# Nanobody design against YtrA

The target is the HTH-type transcriptional repressor YtrA from the Terrabacteria group.

Target sequence: MYVDFEAGIPIWMQLVDEFTRRIVSGAWAPGARVPSVRELAAELGVNPNTAQRALAELERRELCRTERTAGRFITDSAERVDALRIELAQLSADDYIRAARGLGLTHEQAQQLITSSWHSYDLNPEGR

Starting nanobody, numbered sequentially along the chain: EVQLVESGGGLVQAGGSLRLSCVASGIIYSYGIMAWYRQPPGNERDWVATIERDKIEYADSVKGRFTVSRDNAKNTLYLQMNSLEPEDTATYYCWDNYRRIWGQGTLVTVSS

Predicted structure:
Amino acid sequence: MYVDFEAGIPIWMQLVDEFTRRIVSGAWAPGARVPSVRELAAELGVNPNTAQRALAELERRELCRTERTAGRFITDSAERVDALRIELAQLSADDYIRAARGLGLTHEQAQQLITSSWHSYDLNPEGR
Amino acid sequence: EVQLVESGGGLVQAGGSLRLSCVASGIIYSYGIMAWYRQPPGNERDWVATIERDKIEYADSVKGRFTVSRDNAKNTLYLQMNSLEPEDTATYYCWDNYRRIWGQGTLVTVSS
């Protein structure tokens, strides 16, 4: 996997963002074992110390935990993961609301568009 | 579309202070990485500082002199610049890492 890091910004902060997205998307499922520091460093092309610092921050945020001899695991807290998912989705929701209001949609029209579009994905999961 | 607009730049004497603002047209500052960069005349754009949630990091060259803060109610990121030096002369840019957008920049000139 290749992550497009922004130059200058501390890599460990960008890794925290990337790992958080893996958790909320389910790529790193609740209760699952996190790849080792060395595996992540190799995968992402970063210094192991940088990957370790990012994982330490995830632990401080209680998104993962270290089990002494078994490794590091993603939180089992569905509530914490769901709250985080909502936080990340809020950015997209704000962008949608601003665009919809800019086009003159009413509140009801904007809501209906979400509903119909969501159902379209149910009938055609690949978005076709 | 979300836009970032920097302001507060200007001409200041060495040792002086300026406060830059970056106003966003959307809600973005609580959830993602935001950063300040600067581009000295004739040089590449350099990282200055980054904020994400409660974590703030500074480039070594500005540590102790510059402070990042934000006002979420106003969708505004601030850069307080103290003890300015001529080498701080640059166009300062705000960066939204989630949307990968730049502001248009505000020029800071520090005269000796």
């Amino acid at each position: 996997m290749y992550v497009d890091f922004e130059a200058g910004i501390p890599i460990w902060m960008q890794l925290v963002d990337e790992f958080t997205r893996r958790i909320v998307s389910g790529a790193w499922a609740p209760g699952a074992r996190v790849p080792s520091v060395r595996e992540l460093a190799a995968e992402l092309g970063v210094n192991p110390n940088t990957a370790q610092r990012a994982l330490a921050e995830l632990e401080r945020r209680e998104l993962c935990r270290t089990e002494r001899t078994a490794g590091r695991f993603i939180t089992d807290s569905a509530e914490r993961v769901d709250a985080l998912r909502i936080e990340l989705a809020q950015l997209s929701a704000d962008d949608y609301i601003r665009a919809a209001r800019g086009l003159g949609l009413t509140h009801e029209q904007a809501q209906q568009l979400i509903t119909s579009s969501w159902h379209s994905y149910d009938l055609n999961p690949e978005g076709r | 579309e979300v836009q970032l607009v920097e302001s507060g730049g200007g001409l200041v004497q060495a040792g002086g202070s300026l406060r830059l603002s970056c106003v966003a047209s959307g809600i973005i500052y609580s959830y993602g990485i935001m950063a300040w960069y600067r581009q000295p005349p004739g040089n590449e754009r350099d990282w200055v500082a980054t904020i994400e949630r409660d974590k703030i990091e500074y480039a070594d060259s500005v540590k102790g002199r510059f402070t990042v803060s934000r006002d979420n109610a106003k969708n505004t990121l601030y850069l307080q610049m103290n003890s300015l030096e001529p080498e701080d002369t640059a166009t300062y840019y705000c960066w939204d890492n989630y949307r990968r957008i730049w502001g248009q920049g505000t020029l800071v000139t520090v005269s000796s």

All structures and binding outcomes here are predictions from modeled interfaces, not measurements.

1. Benchmarked against the starting design, which is the first template, Y31S+I33M ranks far lower for predicted binding. In the template's CDR1, Tyr31 rests against target Glu87, and Ile33 against target Ile9, Met13 and Gln14. The candidate has no reliable pose, so its contacts cannot explain the drop, and the template is unchanged.

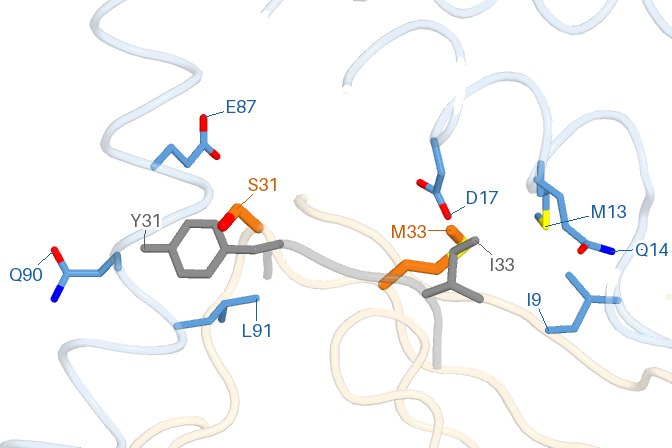
I33M and Y31S near target Ile9, Met13, Gln14 and Glu87, with old side chains in gray, new ones in orange and target residues in blue. Each close-up shows one of several predicted models, with close polar atoms joined by dashes; some don't hold up in repeat predictions, and the text doesn't count them.

2. For Y31F+E52Q, the predicted strength of binding grows. Phe31 keeps the contact with target Glu87 and adds Leu88. In CDR2, Glu52 had a salt bridge to target Arg61, whereas Gln52 packs against target Met13 and Val16 and hydrogen-bonds to Asp17 and the Met13 backbone. Binder Lys55 loses its salt bridge to target Glu57. A neutral residue 52 plausibly settles more easily beside this partly nonpolar helix, though either mutation could drive the gain. This candidate becomes the template.

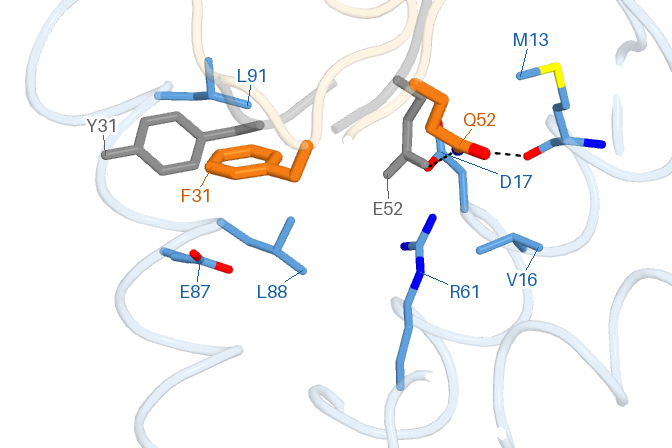
E52Q and Y31F with target Met13, Val16, Asp17, Arg61, Glu87 and Leu88.

3. Y29I+N97R is predicted to be strongly unfavorable. In the template, CDR1 Tyr29 lies against target Gln90 and Leu91, while CDR3 Asn97 only grazes target Glu6 and Ile9. A long arginine may be hard to accommodate there, but the candidate's placement is too uncertain to tell. Neither mutation is kept.

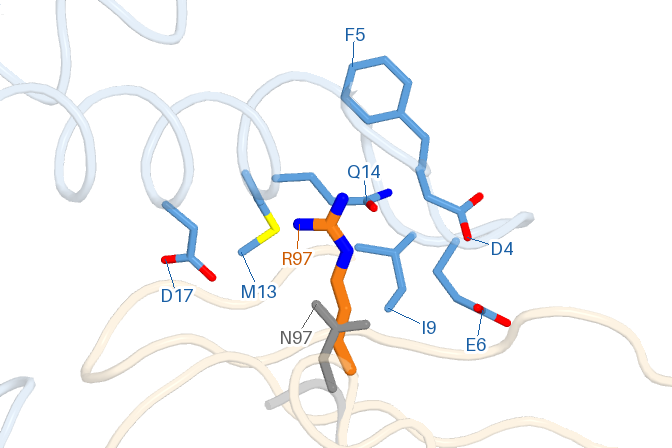
N97R overlaid on the template's pose, near target Glu6, Ile9, Met13 and Asp17.

4. If you make T50M+R99Y, predicted binding goes down sharply. The template's CDR2 Thr50 touches target Met13, and its CDR3 Arg99 forms a salt bridge with target Asp95. Tyrosine cannot supply that charge and methionine needs more room than threonine, so either could hurt. No dependable pose emerges, and the template stays.

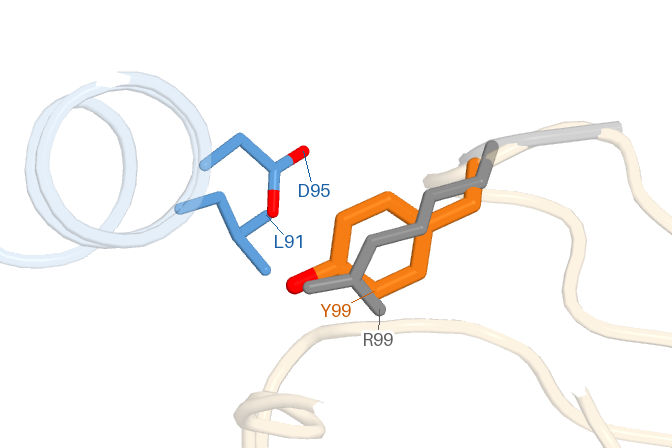
R99Y overlaid on the template's pose, beside target Leu91 and Asp95.

5. Against the template, F31L+Q52A+D54Q+K55M ranks far lower for predicted binding. Besides shrinking Phe31, it removes the side chain that Gln52 sets against target Met13, Val16 and Asp17. It also neutralizes CDR2 Asp54, which pairs with target Arg60, and Lys55, which lies along target Trp12, Glu57 and Arg60. The model cannot place this candidate with confidence, so the cause is unresolved and the mutations are dropped.

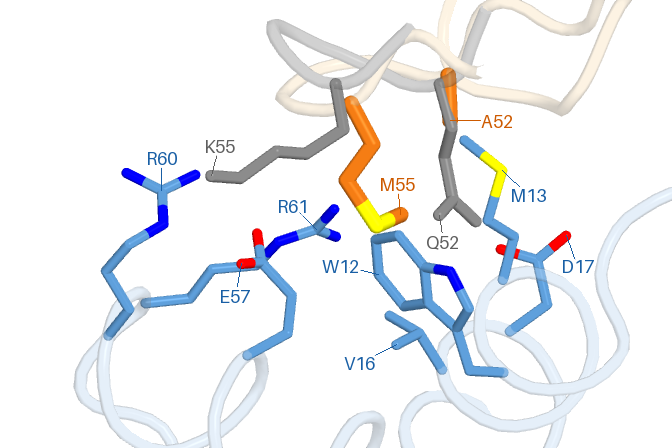
K55M and Q52A overlaid on the template's pose, among target Trp12, Met13, Val16, Glu57 and Arg60.

6. For E57R+Y98R, the predicted strength of binding shrinks greatly. Binder Glu57 in CDR2 packs against target Pro10, Trp12 and Met13 and forms a salt bridge with target Arg53, so an arginine here would probably be repelled. Y98R also puts a charge where a CDR3 ring covers target Leu91. Both explanations are inferences, since the pose is unreliable, and the template stands.

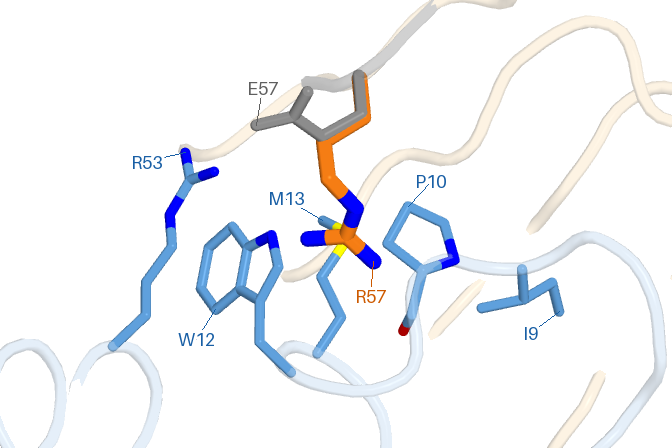
E57R overlaid on the template's pose, facing target Pro10, Trp12, Met13 and Arg53.

7. G26A+Y29D+T50P+R99K is strongly unfavorable in the prediction. Ala26 brushes target Arg98 as glycine did, but Asp29 gives up the tyrosine's contacts with target Gln90 and Leu91. Pro50 touches target Pro10 and Met13, and Lys99 keeps the bridge to target Asp95 while sitting near the like charge of Arg98. Binder Ala35 and Trp47 both lose target Ile9, possibly because proline distorts the neighboring strand. The candidate is set aside.

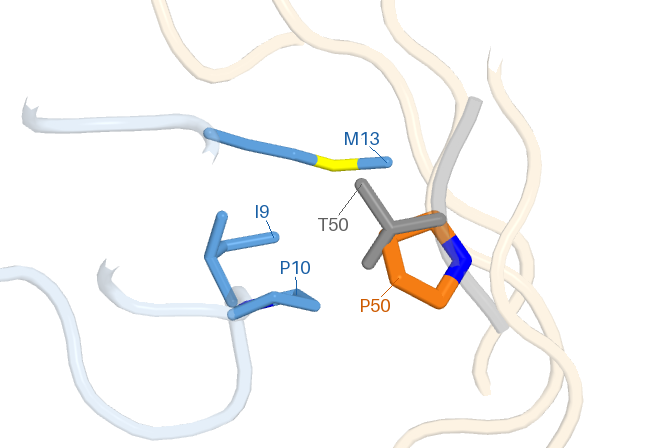
T50P with target Ile9, Pro10 and Met13.

8. With G26L+I51Y, predicted binding goes down. CDR1 Leu26 packs against target Asp94 and Arg98, where glycine made only a glancing contact with Arg98. CDR2 Tyr51 loses isoleucine's light touch on target Met13. These contacts do not account for the decline, though losing glycine's flexibility or crowding the nanobody at position 51 might. The template is retained.

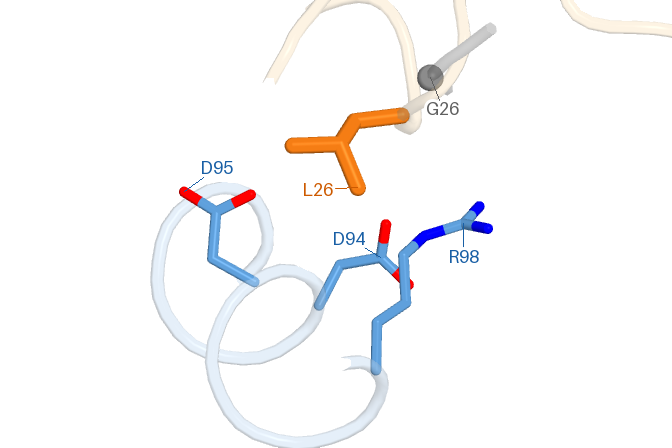
G26L beside target Asp94, Asp95 and Arg98.

9. Compared with the template, I33H+R100H ranks far lower for predicted binding and yields no trustworthy pose. The template's Ile33 sits against target Ile9, Met13, Gln14 and Asp17, and its CDR3 Arg100 bridges to target Asp4 and Glu6. Histidine is more polar than isoleucine and mostly uncharged at neutral pH, so it may suit neither role. Both mutations are discarded.

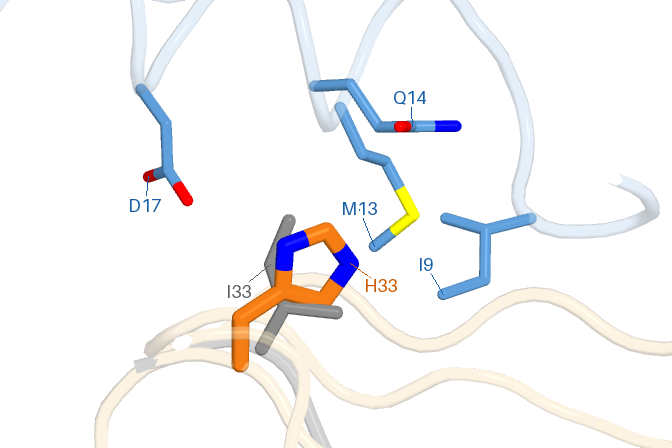
I33H overlaid on the template's pose, against target Ile9, Met13, Gln14 and Asp17.

10. For G26A+I33L+A35Q+N97T, the predicted strength of binding falls steeply. The template's Ile33 and Ala35 both pack against target Ile9, while Gly26 and Asn97 hardly reach the target. A larger, polar Gln35 could crowd this nonpolar contact, but with several mutations and an uncertain pose, that is only a guess. The template carries on.

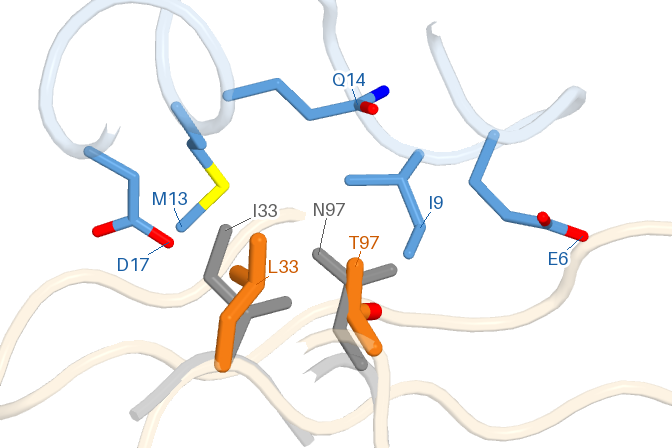
I33L and N97T overlaid on the template's pose, near target Glu6, Ile9, Met13 and Gln14.

11. F31S+I33M+R53Y+Y98F is predicted to be favorable. Ser31 keeps target Glu87 but loses Leu88, Met33 holds target Ile9, Met13 and Gln14, and Phe98 stays on target Leu91 without the hydrogen bond to Ser92. In CDR2, Tyr53 still packs against target Arg61, shedding both arginine's repulsion from it and a salt bridge to target Glu87. That relief may contribute, although it is not isolated. Ser31 and Met33 also appeared in candidate 1, so their effect evidently depends on the surrounding residues. This candidate becomes the template.

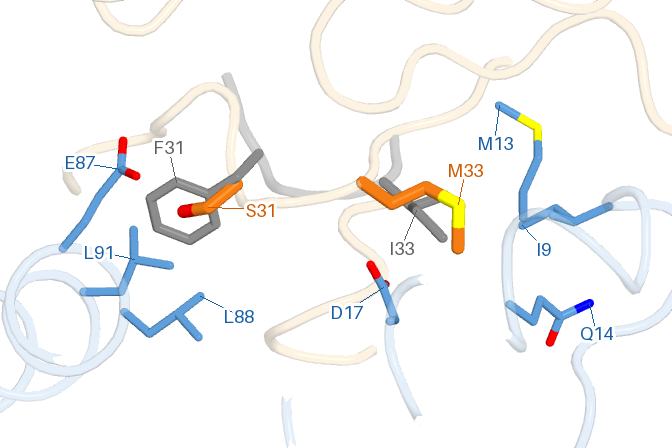
I33M and F31S with target Ile9, Met13, Gln14, Glu87 and Leu88.

12. If you make S31N+W95N, predicted binding drops a long way. Asn31 hydrogen-bonds to target Glu87, which serine packed against, and binder Ser30 gains a similar bond. At the base of CDR3, however, Asn95 loses tryptophan's contact with target Glu6. The new hydrogen bonds may be poor compensation for a large ring that could also support CDR3. The template is unchanged.

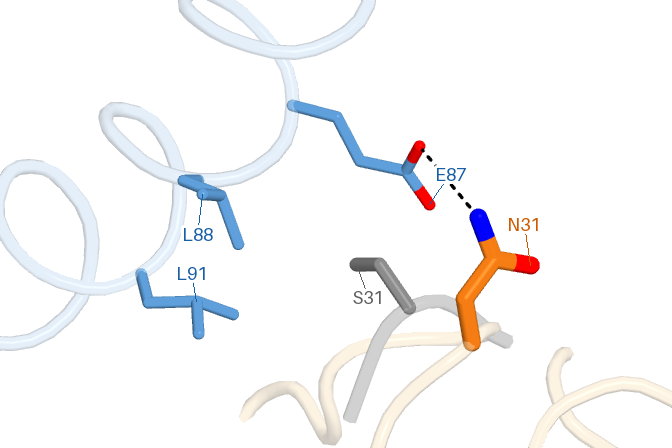
S31N near target Glu87, Leu88 and Leu91.

13. Benchmarked against the template, S30L+M33L+D54V+R100M ranks much lower for predicted binding. Leu30 only skims target Glu87, as serine did, and Leu33 retains methionine's packing while adding a backbone hydrogen bond to target Asp17. Val54 and Met100 make no lasting contact, forfeiting the salt bridges to target Arg60 and Glu6, respectively. Those lost charge pairs are a likely cost, and the candidate is not kept.

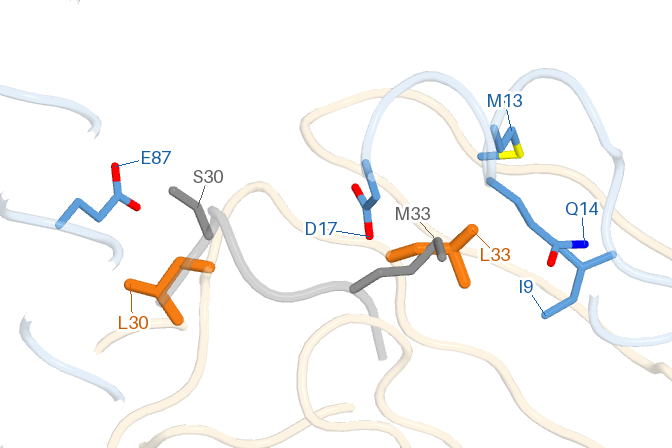
M33L and S30L with target Ile9, Met13, Gln14, Asp17 and Glu87.

14. For W95P+R99N, the predicted strength of binding shrinks markedly. The mutations remove the CDR3 ring that rests on target Glu6 and the charge that pairs with target Asp95. Proline may also disturb the strand leading into CDR3. The modeled placement is too doubtful to separate these effects, and the template stays.

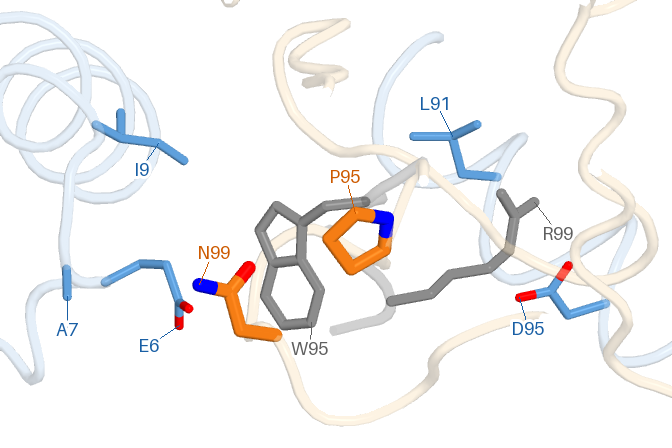
R99N and W95P overlaid on the template's pose, near target Glu6, Ile9, Leu91 and Asp95.

15. G26D+S31E is predicted to be highly unfavorable. Asp26 gains a salt bridge to target Arg98 but lies close to the like charges of target Asp94 and Asp95. Glu31 leaves target Glu87 for salt bridges with target Arg61 and Arg80, and binder Tyr29 shifts from target Gln90 and Leu91 to Leu84. Added acids may push CDR1 out of place along this acidic helix, despite the new pairings. Neither is carried forward.

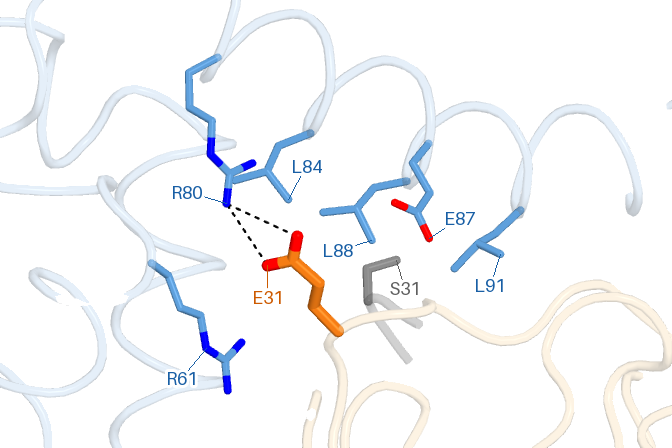
S31E among target Arg61, Arg80, Leu84 and Glu87.

16. If you make Y29S+Q52L, predicted binding goes up. Ser29 gives up tyrosine's packing on target Glu87, Gln90 and Leu91, apart from a faint touch on Leu91. Binder Ile27 now covers target Gln90 and Leu91 and makes a backbone hydrogen bond to Asp94. Leu52 keeps target Met13 and Val16 without glutamine's hydrogen bonds. Leucine plausibly suits that nonpolar patch, and the smaller Ser29 may make room for Ile27, but their shares of the gain are unknown. This candidate becomes the template.

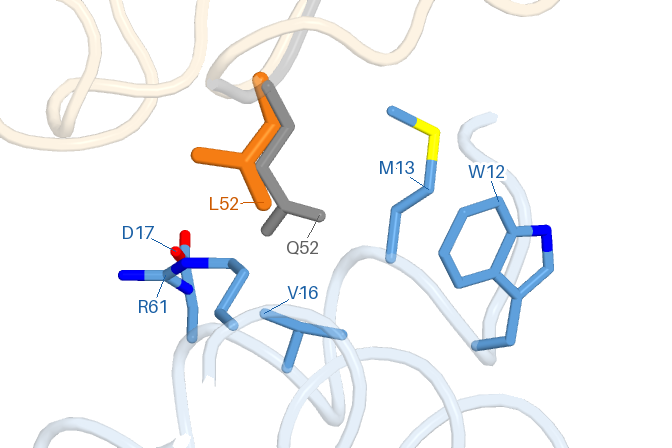
Q52L against target Trp12, Met13, Val16 and Asp17.

17. Relative to the template, W95K+R99K ranks far lower for predicted binding. Lys95 keeps the contact with target Glu6 and adds a salt bridge, while Lys99 reproduces arginine's pairing with target Asp95. However, binder Arg100 loses its own bridge to target Glu6, and Ala35 loses target Ile9. Lys95 may simply displace an existing partner while lacking tryptophan's bulk. The template is retained.

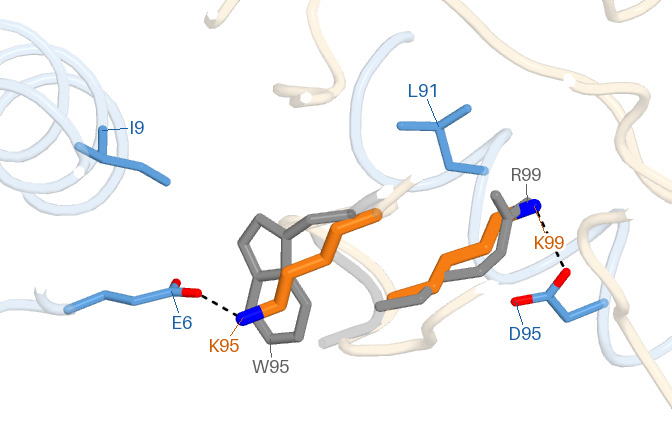
R99K and W95K with target Glu6, Ile9, Leu91 and Asp95.

18. For G26R+A35G, the predicted strength of binding shrinks. Arg26 packs against target Asp95 and Arg98 and forms a salt bridge with Asp95, where glycine made little contact. Gly35 loses alanine's contact with target Ile9. That small nonpolar contact may be worth more than an exposed salt bridge, or position 26 may need glycine's flexibility. Both mutations are dropped.

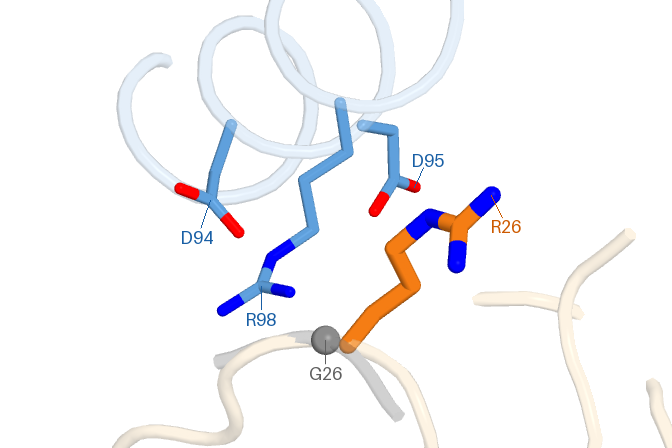
G26R beside target Asp94, Asp95 and Arg98.

19. L52E+Y53R, which restores the starting residues at both positions, is predicted to be strongly unfavorable. Glu52 swaps leucine's packing on target Met13 and Val16 for a salt bridge to target Arg61. Arg53 bridges to target Glu87, but replaces tyrosine's hydrogen bond to target Arg61 with a like-charge approach. Uncharged, well-packed residues appear to serve this part of CDR2 better than salt bridges do. The template stands.

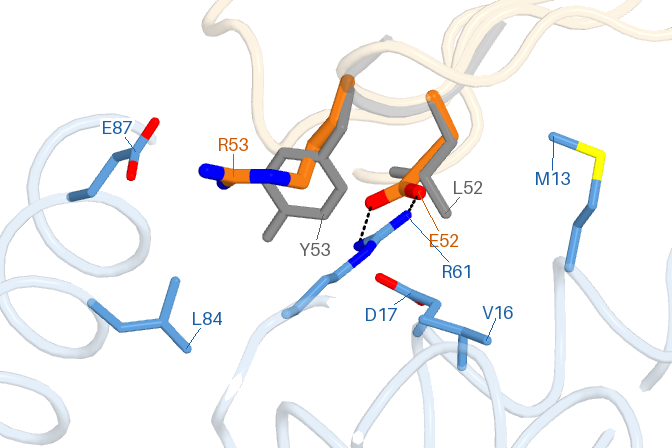
Y53R and L52E with target Met13, Val16, Arg61 and Glu87.

The best design overall is candidate 16, which differs from the start by Y29S+Y31S+I33M+E52L+R53Y+Y98F. It is predicted to bind far better than the starting nanobody, with a confidently modeled interface.

Final sequence: EVQLVESGGGLVQAGGSLRLSCVASGIISSSGMMAWYRQPPGNERDWVATILYDKIEYADSVKGRFTVSRDNAKNTLYLQMNSLEPEDTATYYCWDNFRRIWGQGTLVTVSS

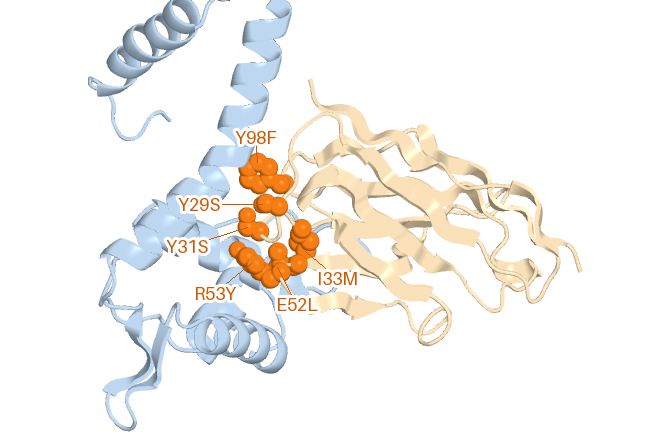
The whole final complex, with the target in pale blue, the binder in pale orange and side chains that differ from the start as orange spheres.

The predictions favor a binder that covers the target's nonpolar patch at Ile9, Pro10, Met13 and Val16. Binder Met33, Ala35, Trp47, Thr50 and Leu52 provide this cover, and framework Tyr37 hydrogen-bonds to the backbone of target Ala7. Position 52 does best uncharged and large enough to pack, alongside a neutral aromatic at 53 against target Arg61. On the target helix running from Glu87 to Arg98, the favored arrangement has binder Ile27 and Phe98 on Leu91, with small serines at 29 and 31.

Around these patches, the predictions favor keeping the existing charge pairs: binder Asp54 with target Arg60, binder Glu57 with target Arg53, binder Arg99 with target Asp95, and binder Arg100 with target Glu6. Binder Trp95 and Gly26 also look worth keeping, since every candidate replacing either does worse. The predictions disfavor added acids in CDR1, the Glu52 and Arg53 combination, and trading nonpolar packing for extra salt bridges. Because every candidate combines mutations, these preferences for individual positions remain inferences.